# Residue swaps in a nanobody against a Flavobacterium DUF3592 protein

The target is a DUF3592 domain-containing protein from an unclassified Flavobacterium.

Target sequence: MINKLILKEAQILNFLYLMFILGSLYAVYRGTHRQDYLKQNCEFTIGRAFEYTGTGGNNGFVAYKYFVNGSIYKGDVRRNFEKASPLGKYYVLKYSKIKPEISEIYLNEEVTDSGKIVKAGFKYQKE

Starting nanobody (VHH), numbered sequentially: QVKLQQSGGGLVQPGGSLRLSCAASESISKFLVMGWYRQAPGNQRELVATIQVFGNTKYADSVKGRFTISRDNAKNTVYLQMNNLEPGDTAVYYCNLGKAYGTTSSIEYWGQGTQVTVSS

Backbone model:
Amino acid sequence: MINKLILKEAQILNFLYLMFILGSLYAVYRGTHRQDYLKQNCEFTIGRAFEYTGTGGNNGFVAYKYFVNGSIYKGDVRRNFEKASPLGKYYVLKYSKIKPEISEIYLNEEVTDSGKIVKAGFKYQKE
Amino acid sequence: QVKLQQSGGGLVQPGGSLRLSCAASESISKFLVMGWYRQAPGNQRELVATIQVFGNTKYADSVKGRFTISRDNAKNTVYLQMNNLEPGDTAVYYCNLGKAYGTTSSIEYWGQGTQVTVSS
């Protein structure tokens, strides 16, 4: 009985270590490939920041959305608590032409030209 | 490797005008921000003006209303129109392309510099 219980706990611990290692390797793989896609075959468009998100209750990220070929895409970027809220505003965004879900938004580069915002796929509703 | 070729500097009297040009060896539409910096002897290099890929501009307070940054994507060239020049504008002017804000890597290209001298 005790030997079977010890073996079950060891198997569970080994499985958890394996899943952690695989998750860590996947995160490194994704990070490396993300940079490659944004260095090559990329294009600028406009994104809109719309929501604070995150874990731990401090909402440490800014969610944004953008359009590529009529399809909507979303991403996030780390929040800067020392700057005014970016929500509801439009910013320069770079995306991969190969994998449009891979993007970077530049929250220090606001776009206010309504014609370019509409051309990027947004319904412009400035009051 | 992007190469930047500057032109248009020189000697001018106070109140005069100059236009600086910065021609790139490839398409400038691929860069997030393009700009002009200047450095006088004994001073740190300072920002003068920037233009972003979608056309928004920023200026140093000391040049607002006198300087205008622009670009021509067809000629791959960034311009700085300098009006009502003052002796304090005397410096070497550098164009800069590609400083990315918020990316994991920074890639910058600098022009060779052009002297602007404002004296009577």

All structures and outcomes here are computed predictions, not experimental measurements.

## CDR2 and CDR1 around target V92

Trial 1 makes the swap F54S in CDR2, and predicted binding is greatly reduced. In the parent, here the starting design, binder F54 lies against target F44, T45, I46, V92, V111 and K116, and its backbone hydrogen-bonds to K116. The variant cannot be placed reliably on the target. A small, polar serine probably cannot cover this largely hydrophobic patch as the ring does.

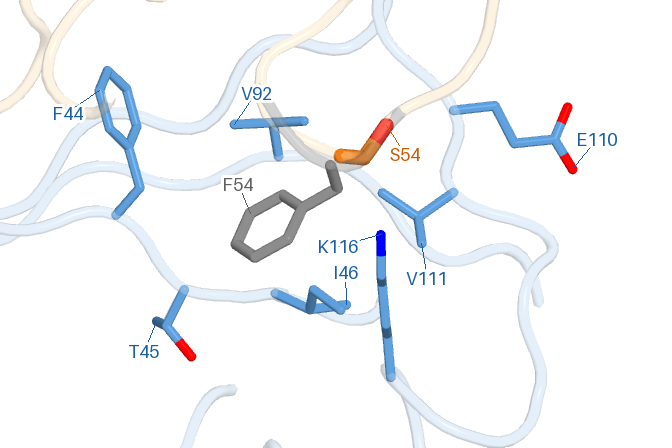
F54S laid onto the parent's pose near target F44, I46, V92, V111 and K116, with the old side chain gray, the new one orange and target residues blue. Each close-up shows one of several predicted models, with close polar atoms joined by dashes; some don't hold up in repeat predictions, and the text doesn't count them.

Trial 2 tests Q52S, also in CDR2, which sharply reduces predicted binding. Binder Q52 contacts target V92 and E109, and hydrogen-bonds to E109 and the backbone of E110. No dependable complex is modelled with serine, whose short side chain may be unable to bridge both polar partners as an amide can.

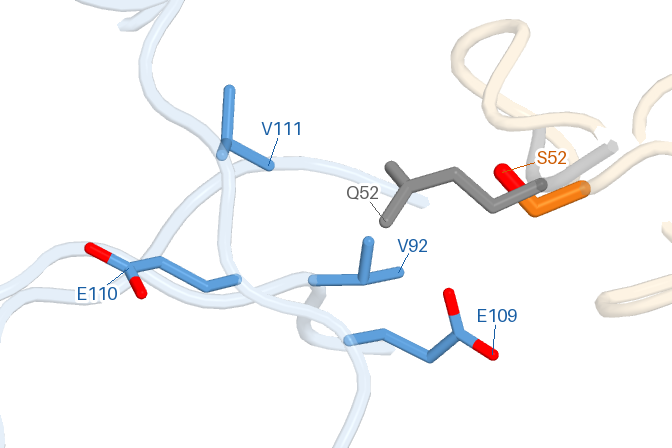
Q52S beside target V92, E109, E110 and V111.

In trial 3, the CDR1 swap L32T leaves predicted binding much reduced. Binder L32 rests against target F44, V92, Y106 and E109, whereas the variant's placement is uncertain. Threonine is shorter and more polar, and presumably fits this surface less well.

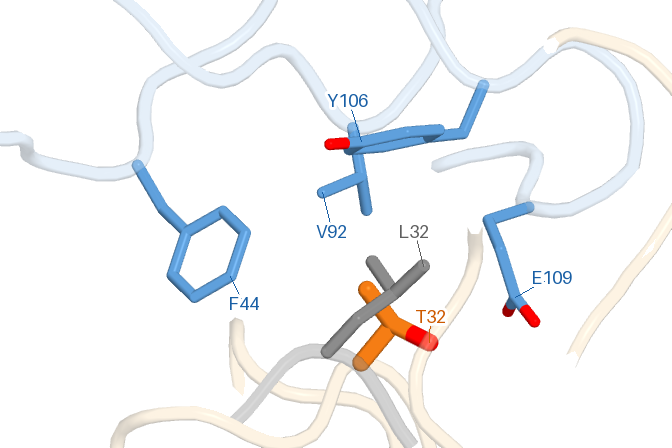
L32T among target F44, V92, Y106 and E109.

## CDR3 position 101 and the residues near target F44

Trial 4 combines F31L/Y101W, and predicted binding is reduced. Binder position 31 in CDR1 only grazes target F44 with either side chain. In CDR3, Y101 contacts target N108 and E109, while the bulkier W101 finds no lasting partner. That loss is a plausible cause, although neither swap is tested alone.

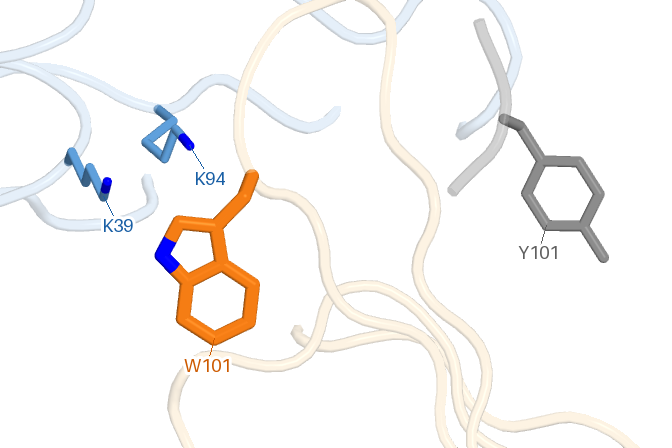
Y101W near target K39 and K94, with the parent laid onto the variant's pose.

Trial 5 introduces S29P/V53I/Y101N, one swap per CDR, with a large reduction in predicted binding. In the parent, S29 brushes target F44, V53 sits against target F44 and V92, and Y101 meets target N108 and E109. The variant has no reliable binding mode. Proline may constrain CDR1, isoleucine may crowd the hydrophobic patch, and asparagine removes an aromatic surface, but these effects cannot be separated. The starting design remains the parent.

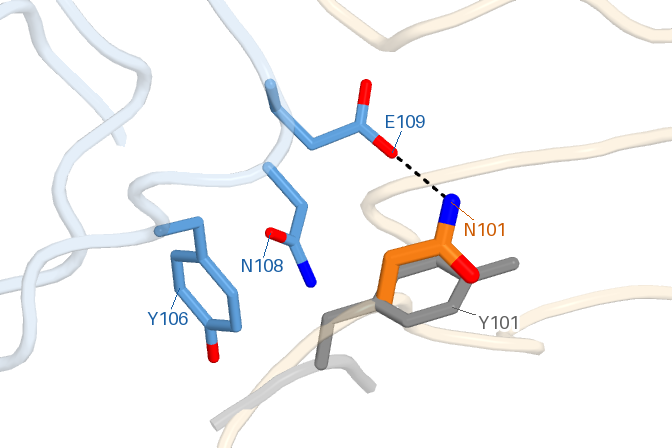
Y101N alongside target Y106, N108 and E109.

## CDR2 along the target's E109 loop

Trial 6 makes Q52N/T103S/I107E, and predicted binding is improved. Binder N52 gives up glutamine's close packing with target V92 and E109 but keeps the hydrogen bonds to E109 and the E110 backbone. Nearby, binder N56 gains contacts with target E110 and V111 and a hydrogen bond to the T112 backbone. In CDR3, position 103 loses a marginal contact with target E104, and position 107 has no stable contact before or after.

The shorter amide may let CDR2 settle closer to the target loop, though the gain cannot be assigned to one swap. All three are carried forward in the new parent.

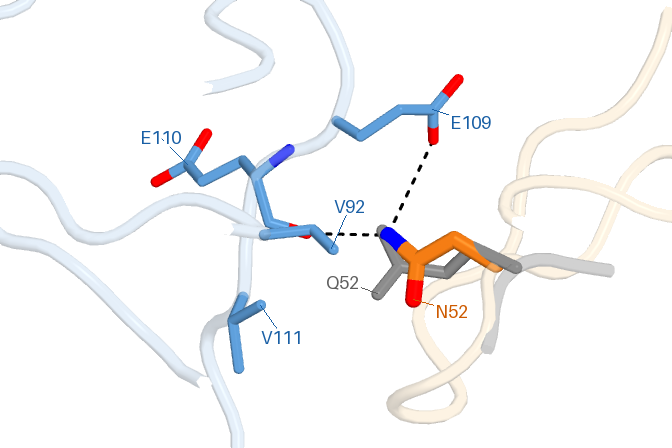
Q52N beside target V92, E109, E110 and V111.

With N52Y in trial 7, predicted binding is strongly reduced. The parent's N52 hydrogen-bonds to target E109 and the E110 backbone, and the variant yields no trustworthy pose. Tyrosine is probably too bulky to present its hydroxyl where the amide sits.

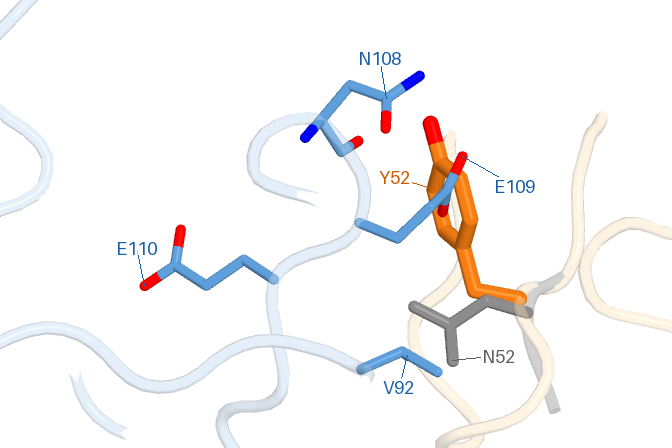
N52Y laid onto the parent's pose near target V92, N108, E109 and E110.

Trial 8 tries N52S, which greatly reduces predicted binding. It removes the amide that bonds to target E109 and E110, and the modelled complex becomes uncertain. Together with trial 2, this suggests that a small polar residue is insufficient and that the amide itself matters.

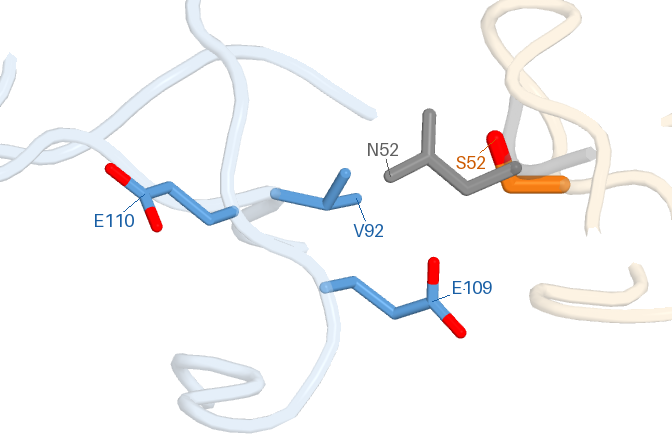
N52S next to target V92, E109 and E110.

## CDR3 and CDR1 around target E104 and Y106

In trial 9, the CDR3 swap E108H improves predicted binding. Neither residue at binder position 108 holds a contact with the target, but binder A100 now lies against target Y106. The effect appears indirect: removing a negative charge may alter how CDR3 sits, or ease its approach to an acidic stretch of the target. H108 is kept in the parent.

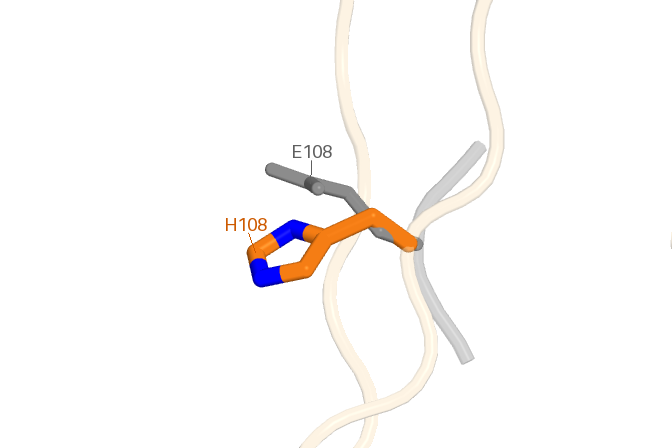
E108H, with no target residue close enough to be drawn.

Trial 10 introduces L32F in CDR1, and predicted binding is markedly reduced. Binder L32 fits against target F44, V92, Y106 and E109, while the phenylalanine variant cannot be positioned with confidence. Since threonine also fares badly, the site seems to select for leucine's size and shape as well as its hydrophobicity.

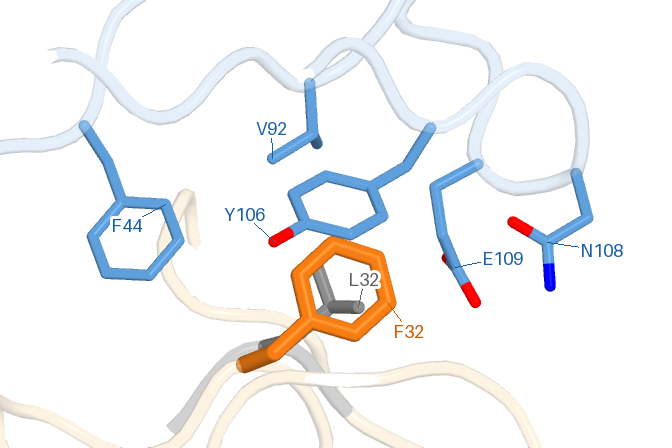
L32F among target F44, V92, Y106, N108 and E109.

Trial 11, S103T, leaves predicted binding essentially unchanged. In the current parent, binder S103 hydrogen-bonds through its backbone to target E104, and threonine does the same. A bond made by the main chain plausibly depends little on an extra methyl group. The parent keeps serine.

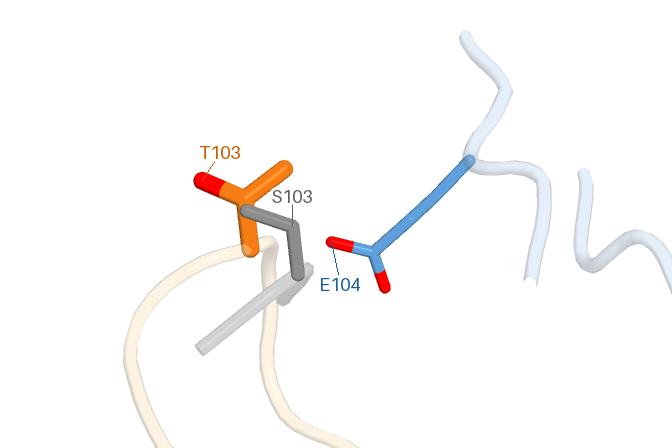
S103T next to target E104.

Trial 12 pairs M34A/G98L, and the result is improved predicted binding. Binder positions 34 in CDR1 and 98 in CDR3 make no persistent target contact before or after, but binder N56 gains a hydrogen bond to the backbone of target E110. Shrinking one side chain while enlarging another may repack the base of the binder's loops, though the contacts establish neither the mechanism nor each swap's share. Both swaps pass into the parent.

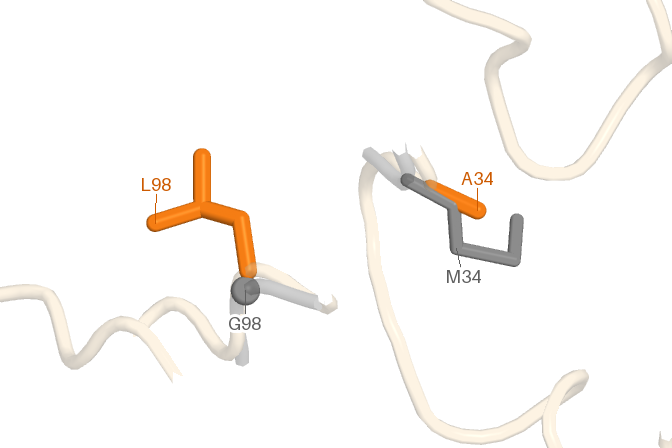
M34A/G98L, with no target residue near enough to be drawn.

After S103R in trial 13, predicted binding is about the same. Binder R103 lies against target E104, replacing the backbone hydrogen bond made by S103. No salt bridge is modelled despite the opposite charges, and the new contact may simply offset the lost bond. The swap is not carried forward.

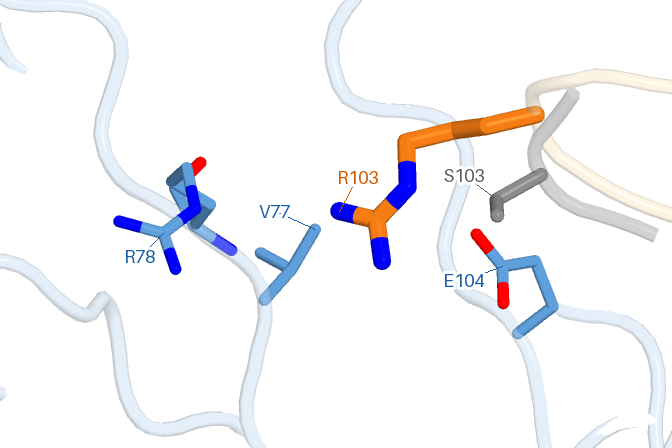
S103R near target V77, R78 and E104.

## Binder position 56 and the surrounding loops

Trial 14 combines L32H/N56T/S103N, and predicted binding is greatly reduced. Binder H32 still touches target F44 and Y106 and adds a hydrogen bond to Y106, but loses leucine's contacts with V92 and E109. Binder T56 keeps its contact with target E110 and the bond to that residue's backbone, while losing the V111 contact and the hydrogen bonds to T112. Binder N103 trades the backbone bond to target E104 for glancing contacts with V77 and I105. The new hydrogen bond apparently cannot compensate for losses across all three CDRs, and no single swap can be blamed.

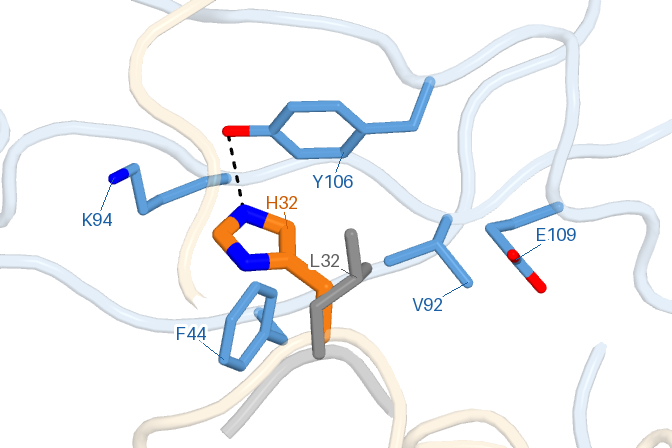
L32H among target F44, V92, K94, Y106 and E109.

Trial 15 makes N52S/N56S/S103T, which reduces predicted binding by a wide margin. Binder S52 only skims target E109, without asparagine's hydrogen bonds to E109 and E110. Binder S56 retains the bond to the target E110 backbone but no longer engages V111 or T112. Binder T103 lacks the backbone bond to target E104 and makes only faint contact with V77, E104 and I105. In earlier parents, N52S alone is very damaging and S103T alone is neutral, so the CDR2 swaps are the likelier cause. The parent is retained.

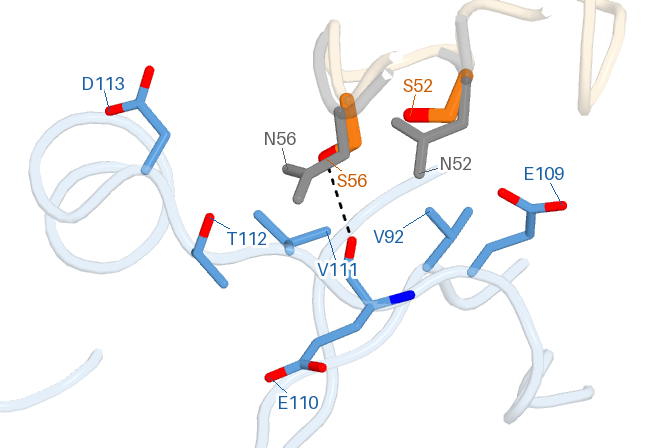
N52S/N56S beside target V92 and the loop from E109 to D113.

## The overall interface

The best design is the product of trial 12. It carries M34A/Q52N/G98L/T103S/I107E/E108H, and its predicted binding is greatly improved over the start.

Final sequence: QVKLQQSGGGLVQPGGSLRLSCAASESISKFLVAGWYRQAPGNQRELVATINVFGNTKYADSVKGRFTISRDNAKNTVYLQMNNLEPGDTAVYYCNLLKAYGSTSSEHYWGQGTQVTVSS

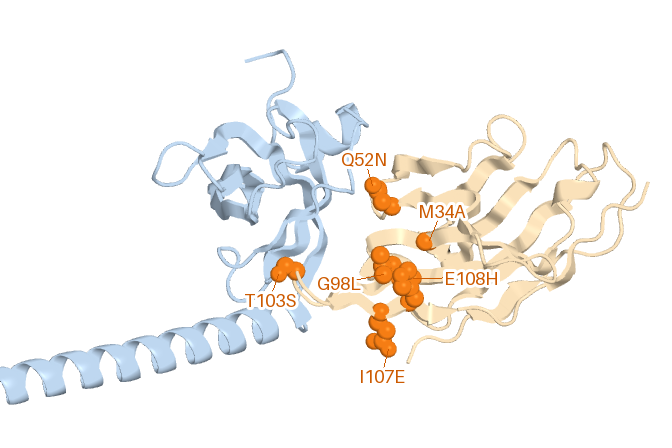
The whole final complex, with the target pale blue, the binder pale orange and the side chains that differ from the start as orange spheres.

The predictions favor a binder that covers the hydrophobic surface around target F44 and V92 with well-fitted nonpolar side chains. In this nanobody these are leucine at 32, valine at 53 and an aromatic ring at 54, although V53 is never varied alone.

Along the target loop from N108 to T112, the predictions favor short amides that hydrogen-bond to side chains and backbone. Binder N52 engages target E109 and E110, and binder N56 engages target E110 and T112. Binder K58, untested here, adds a modelled salt bridge to target E109 and a hydrogen bond to the N108 backbone.

CDR3 forms its hydrogen bonds through the main chain, from binder A100 to target K94 and from binder G102 and S103 to target E104. Binder A100 also contacts target Y106, and binder Y101 ends up against target K39. Position 103 tolerates serine, threonine or arginine, and swaps outside the contact surface, such as E108H and the M34A/G98L pair, can improve predicted binding.

The predictions disfavor serine at binder position 54, serine or tyrosine at 52, and threonine or phenylalanine at 32. Replacing binder N56 or Y101 also looks unfavorable, though that evidence comes only from combined swaps.